Side-chain replacements in a nanobody designed against a putative pterin-4-alpha-carbinolamine dehydratase

The target is a putative pterin-4-alpha-carbinolamine dehydratase from Actinomycetota, or possibly one domain of it. The site consists mostly of loops, with a few strand residues and one from a helix.

Target sequence: MRRGWRTRGTRSDYLSDALAVLGGWTQDGVQLKRVLLCDDSQHADLTERIKVAADTLHVRPQINRTDGHTQILLGTPDGDPITDGDVTLAARIEDAYRTVVGPH

Starting nanobody (VHH): EVQLVESGGGLVEAGGSLRLSCVASGLTFSSAAMAWFRQVPGQEREFVSHISRIRGKTYYADSVKGRFTISRDNAKNAMYLQMNELKPDDTAVYYCAATITRSYDIDDPDSYDFWGQGTQVTVSS

Predicted complex (target, then binder):
């Protein structure tokens, strides 16, 4: 009996599906992008929280401030496949964002 | 504990060649992205070249493209920088750097977790 290679999937296919469940993340090839609405103070707080989380995961995101938004990019210039670390960081970024913009 | 040790620096006349080596202990190069940086006293470290972890793609600063070649030999746990057509402006301390961190910013020293002690390259006119 031949096992379907698609039912076991590649690690990349599984990670892309997990990322899609988080919502809000755009995947262009192997680049992951998130754009978050926040003010300057929230951007600073979010950036600090993201950097702390990223250090433990061996991922260094690009974090840019655009008018009223924070843009976050994950990936490498080589186009390396996404990893468990990328997906974990994306989840922690979503948690951090909720904390930063949520009621206290 | 990770250690990176550079060697192969020295004095060379302009137009000459040198080959730098970087040997690691405590880190398997096949699982790391590697780079060379250089520094002139009083200036920040300058990106020279990078070799990626998985596909071995190479990247170079514009000032060294076509003259320098980065490579690695995973069996010897070593990385090399072949420097040809050397110019006085290439005079610097050259540093080996390595990382297991994923980043777009391959030319930023902050992207690298491990550093060697440096080897002096001096190019006379």
């Amino acid at each position: 009996m031949r096992r379907g290679w698609r039912t076991r999937g590649t690690r990349s296919d599984y990670l892309s599906d997990a990322l899609a469940v988080l919502g809000g993340w755009t995947q262009d090839g192997v680049q992951l992008k998130r754009v978050l609405l926040c003010d300057d103070s929230q951007h600073a707080d979010l950036t600090e929280r993201i950097k702390v989380a990223a250090d433990t995961l061996h991922v260094r995101p690009q974090i840019n401030r655009t008018d009223g938004h924070t843009q976050i990019l994950l990936g490498t210039p080589d186009g390396d496949p996404i990893t468990d670390g990328d997906v974990t960081l994306a989840a922690r970024i979503e948690d951090a964002y909720r904390t930063v913009v949520g009621p206290h | 504990e990770v250690q990176l040790v550079e060697s192969g620096g020295g004095l060379v006349e302009a137009g000459g060649s040198l080959r730098l080596s970087c040997v690691a202990s405590g880190l398997t190069f096949s699982s790391a992205a590697m780079a060379w940086f250089r520094q002139v006293p009083g200036q920040e470290r300058e990106f020279v070249s990078h070799i990626s972890r998985i596909r071995g793609k190479t990247y170079y600063a514009d000032s060294v493209k076509g003259r320098f070649t980065i490579s690695r030999d995973n069996a010897k746990n070593a990385m090399y920088l072949q420097m040809n057509e050397l110019k006085p402006d290439d005079t610097a301390v050259y540093y080996c750097a390595a990382t297991i961190t994923r980043s777009y910013d391959i030319d930023d020293p902050d992207s690298y977790d491990f550093w060697g002690q440096g080897t002096q390259v001096t190019v006379s006119s």

All structures and binding effects here are computed and would need confirming by experiment. Numbering is sequential along each chain and follows no antibody scheme.

At the start, binder CDR3 lies along target His58 to Gln62 and the loop beginning at target Gly75. Binder Arg102 forms a salt bridge with target Asp86, while binder Asp105 and Asp108 pair with target Arg60. CDR2 meets target Pro77, Asp78 and Asp80.

1. D108K pushes predicted binding upward. Binder Asp108 in CDR3 gives up its salt bridge with target Arg60, and the lysine finds no lasting partner. In CDR2, binder Ser52 and the backbones of Arg53 and Ile54 gain hydrogen bonds to target Asp80. These may outweigh the lost bridge, and the added positive charge may suit the acidic loop. The replacement is carried forward.

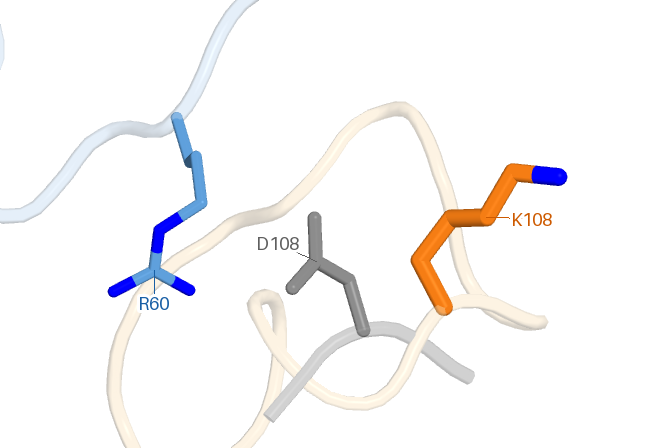
D108K beside target Arg60, with the old side chain gray, the new one orange and the target blue. Dashes in these pictures mark polar contacts in a single prediction; some don't hold up in repeat predictions, and the text doesn't count them.

2. I54H/D105Y is predicted to make a worse binder than the running best. In CDR2, Ile54 rests against target Asp80 and bonds to it through the backbone. Histidine does neither, and neighbouring binder residues also lose hydrogen bonds to that aspartate. In CDR3, Tyr105 still touches target Gln62 but lacks the hydrogen bond of Asp105. The two effects cannot be separated, and neither replacement is kept.

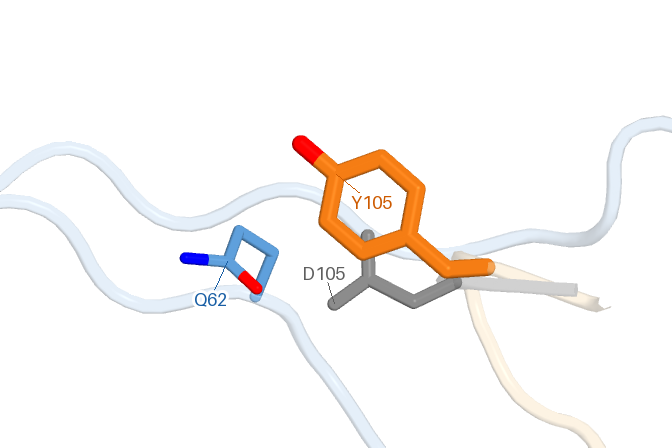
D105Y beside target Gln62.

3. The R102F variant loses much of its predicted affinity, and no reliable bound arrangement emerges. Binder Arg102 in CDR3 pairs its backbone with target His58 and Arg60, bonds to the backbone of target Pro81 and bridges to target Asp86. Phenylalanine's side chain has neither charge nor hydrogen-bond donors, so it probably cannot satisfy this polar spot. Arginine stays.

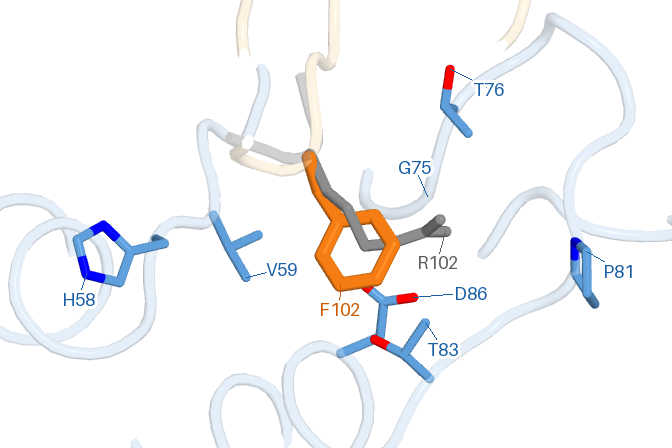
R102F laid onto the earlier design's pose, near target His58, Pro81, Thr83 and Asp86.

4. The S103Q variant is expected to bind far worse. Binder Ser103, in the middle of the contacting stretch of CDR3, hydrogen-bonds to target Arg60. Glutamine is also polar, but may be too long where the two backbones run close together. The variant cannot be placed with confidence, so crowding is only an inference. Serine is retained.

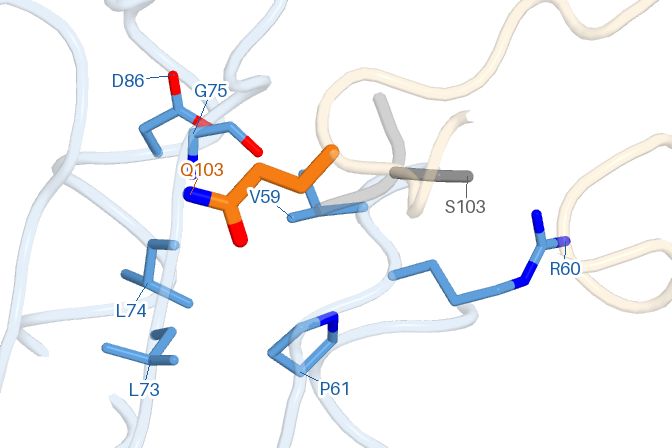
S103Q laid onto the earlier design's pose, near target Arg60, Pro61 and Leu74.

5. T101W/S103E pushes computed binding sharply downward, leaving no dependable model of the complex. In the running best, binder Thr101 lies against target His58, Val59 and Arg60, and binder Ser103 bonds to that arginine. Both replacements add bulk and could disturb the backbone pairing of binder Arg102 between them, but neither can be blamed alone. Both are dropped.

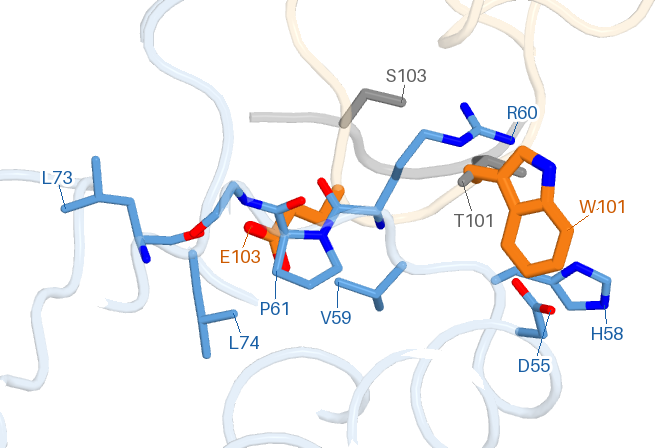
T101W/S103E laid onto the earlier design's pose, near target His58, Val59 and Arg60.

6. Y104D gives a far worse predicted binder, whose position on the target is uncertain. Binder Tyr104 in CDR3 spreads across target Gln31, Pro61, Gln62, Leu73 and Leu74, and its backbone pairs with target Arg60 and Gly75. Aspartate removes the broad ring and would put a charge near proline and leucines, a likely reason for the loss. Tyrosine stays.

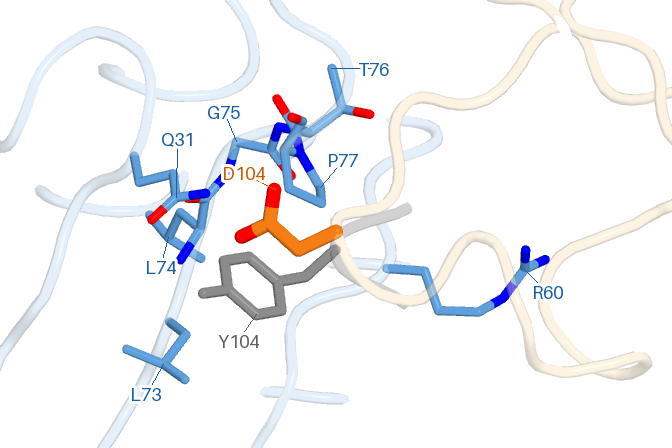
Y104D laid onto the earlier design's pose, near target Gln31, Leu73, Leu74 and Gly75.

7. The D105E variant suffers a large loss of predicted affinity and settles into no trustworthy arrangement. Binder Asp105 in CDR3 touches and hydrogen-bonds to target Gln62, a strand residue. Glutamate keeps the charge and adds just one methylene, which suggests that reach or local loop shape matters here. The running best is unchanged.

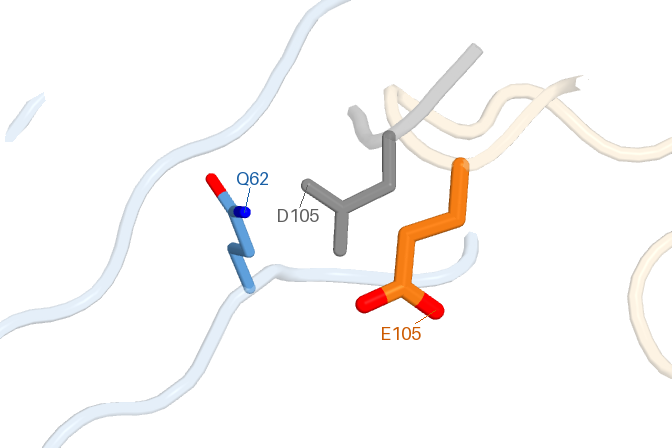
D105E beside target Gln62.

8. The D105F variant binds far worse in the prediction, and its contacts cannot be assigned reliably. A phenyl ring cannot reproduce the hydrogen bond from binder Asp105 to target Gln62. Together with the glutamate result and, less directly, the tyrosine of step 2, this points to a preference for a short polar side chain. Aspartate remains.

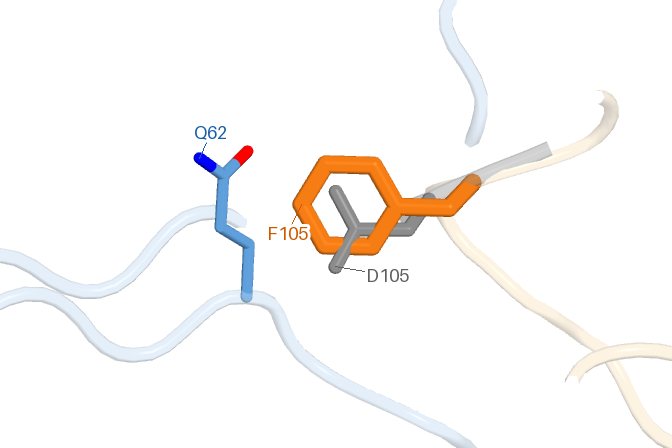
D105F beside target Gln62.

9. S52G/Y59F moves modelled binding upward. In CDR2, Ser52 touches target Asp78 and bonds to target Asp80, whereas glycine only grazes the former. Binder Phe59 still rests on target Pro77 and Asp78, without the tyrosine's hydrogen bond to the proline backbone. Binder Arg53 gains a salt bridge with target Asp80, perhaps because the trimmed loop can adjust. The credit belongs to the pair, and both are carried forward.

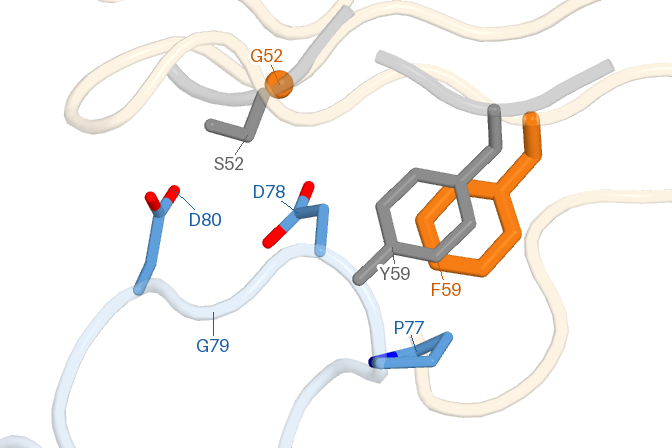
S52G/Y59F beside target Pro77, Asp78, Gly79 and Asp80.

10. T101L is expected to yield a worse binder. Leucine keeps the contacts of binder Thr101 with target His58 and Arg60 but loses target Val59. Binder Ser103 and the backbone of binder Ser111 also lose their hydrogen bonds to target Arg60. The longer side chain may unsettle the network around that arginine, and it is not kept.

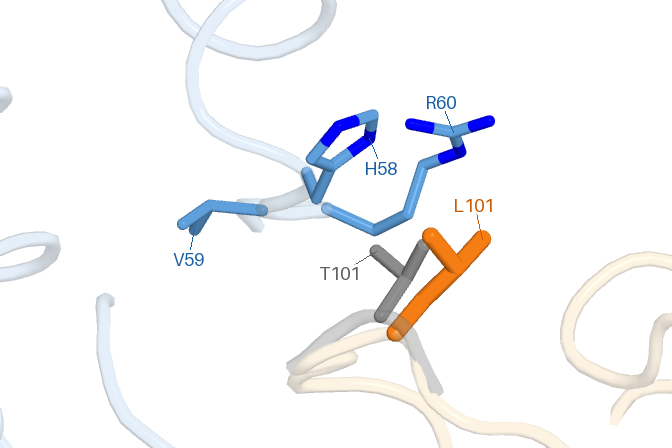
T101L beside target His58, Val59 and Arg60.

11. The D113A variant loses predicted affinity. In the running best, binder Asp113 of CDR3 forms a salt bridge with target Arg60, while alanine makes no persistent contact. The bonds from binder Ser103 and Ser111 to that arginine vanish too, so the aspartate may hold it in position. As in step 10, a new bond from binder Arg55 to the backbone of target Gly79 does not compensate. Aspartate is retained.

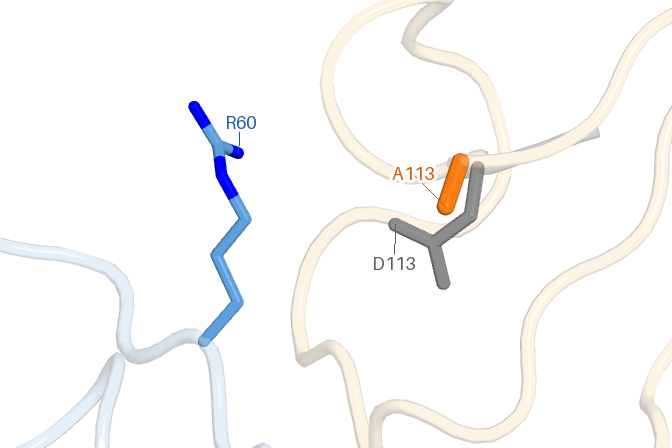
D113A beside target Arg60.

12. The Y112R variant is computed to bind far worse, with no convincing placement on the target. Binder Tyr112 in CDR3 only brushes target Arg60, so its contacts do not explain so large a loss. The ring may support the shape of CDR3, or the new charge may repel the target arginine. Tyrosine stays.

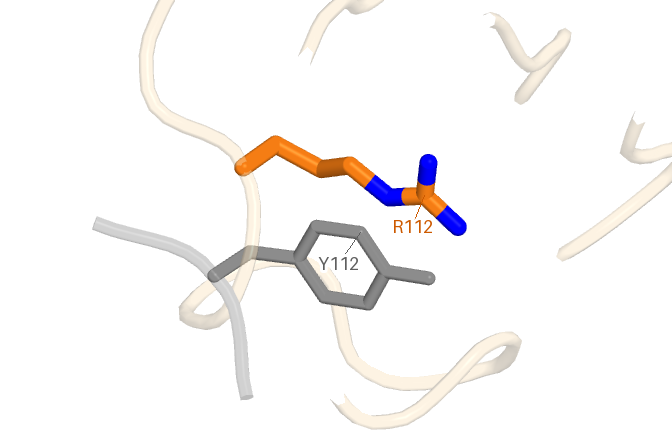
Y112R, with no target residue close enough to be drawn.

13. F59T leaves predicted binding basically where it is. Threonine gives up the contact of binder Phe59 with target Pro77 and Asp78. Binder His50 also loses a hydrogen bond to target Asp78, and binder Arg53 its bridge to target Asp80, while binder Lys57 gains a bond to the backbone of target Pro77. CDR2 seems to tolerate more than one contact pattern. The running best keeps phenylalanine.

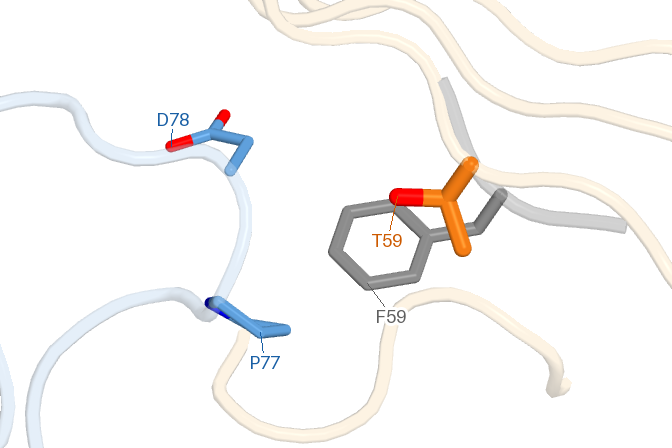
F59T beside target Pro77 and Asp78.

14. I54S is predicted to make a better binder. Binder Ile54 touches target Asp80 and bonds to it through the backbone, but serine has no stable contact, and binder Arg55 loses its backbone bond to the same aspartate. These changes do not explain the gain. Possibly a small polar residue suits the acidic surroundings better than a hydrophobic one. Serine is carried forward.

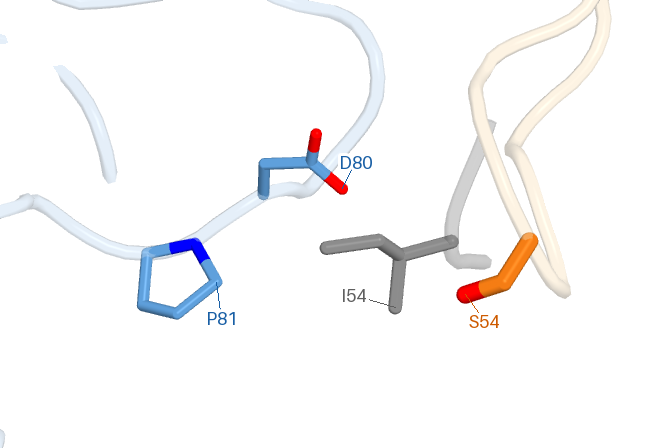
I54S beside target Asp80 and Pro81.

15. The S103E/Y104L variant loses a great deal of modelled affinity. Binder Glu103 trades the serine's hydrogen bond to target Arg60 for a salt bridge. Binder Leu104 touches target Gln62, Leu73, Gly75 and Thr76, but lacks the tyrosine's hydrogen bond to target Gln31, its contact with target Pro61 and Leu74, and its backbone pairing with target Arg60 and Gly75. These losses plausibly outweigh the new bridge, although either replacement could contribute. Neither is kept.

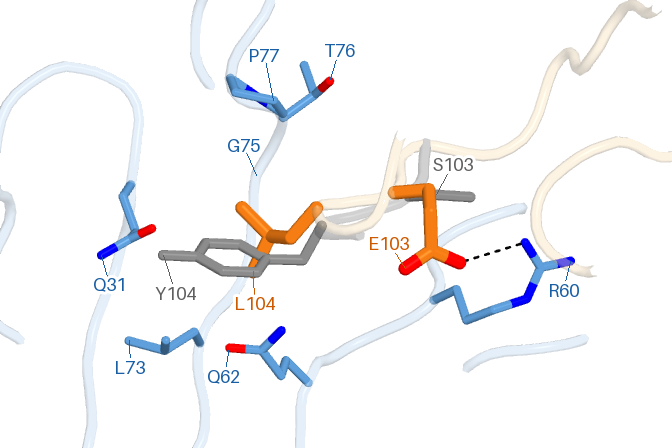
S103E/Y104L near target Gln31, Arg60, Gln62 and Leu73.

16. The T101V variant is expected to bind about as well as the running best. Like binder Thr101, valine lies against target His58, Val59 and Arg60. The two share a compact, beta-branched shape that leucine lacks, so shape appears to matter more than the hydroxyl. Threonine stays.

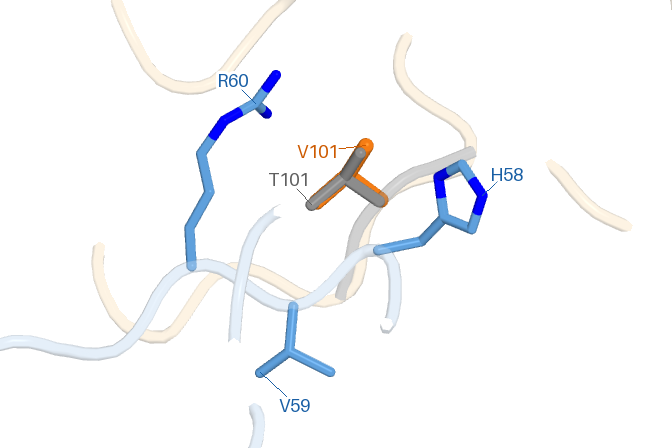
T101V beside target His58, Val59 and Arg60.

The best design overall comes from step 14 and carries S52G/I54S/Y59F/D108K. It is predicted to bind far better than the start, with moderate confidence in the modelled interface.

Final sequence: EVQLVESGGGLVEAGGSLRLSCVASGLTFSSAAMAWFRQVPGQEREFVSHIGRSRGKTFYADSVKGRFTISRDNAKNAMYLQMNELKPDDTAVYYCAATITRSYDIDKPDSYDFWGQGTQVTVSS

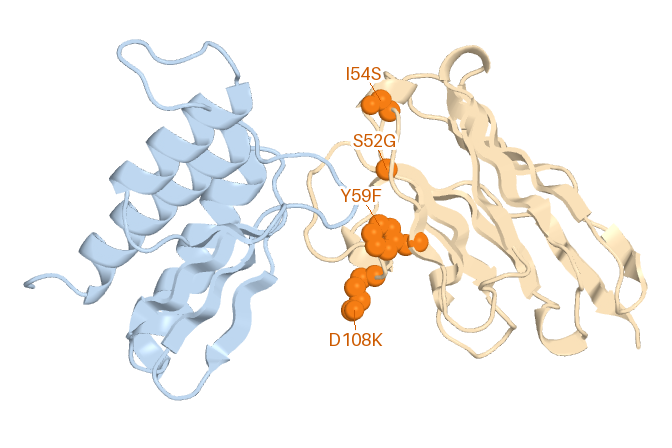
The final complex, with the target pale blue, the binder pale orange and side chains that differ from the start as orange spheres.

The predictions favor a binder whose CDR3 positions 101 to 105 carry the interface, pairing backbone to backbone with the target's loops. They call for threonine or valine at 101, arginine at 102 to reach target Asp80 and Asp86, and a small serine at 103. Tyrosine suits 104, against the patch around target Leu73, and a short aspartate suits 105, facing target Gln62. Binder Tyr112 is best preserved, as is binder Asp113 as a partner for target Arg60, whereas binder position 108 does better with lysine than aspartate.

In CDR2, the predictions favor serine at 54 and glycine at 52 together with phenylalanine at 59, where threonine also serves. In the best model, binder His50 and Arg53 engage the target's acidic loop. The predictions argue against lengthening binder residues 101, 103 or 105, giving up the arginine at 102 or the ring at 104, and judging a replacement by a single salt bridge gained or lost.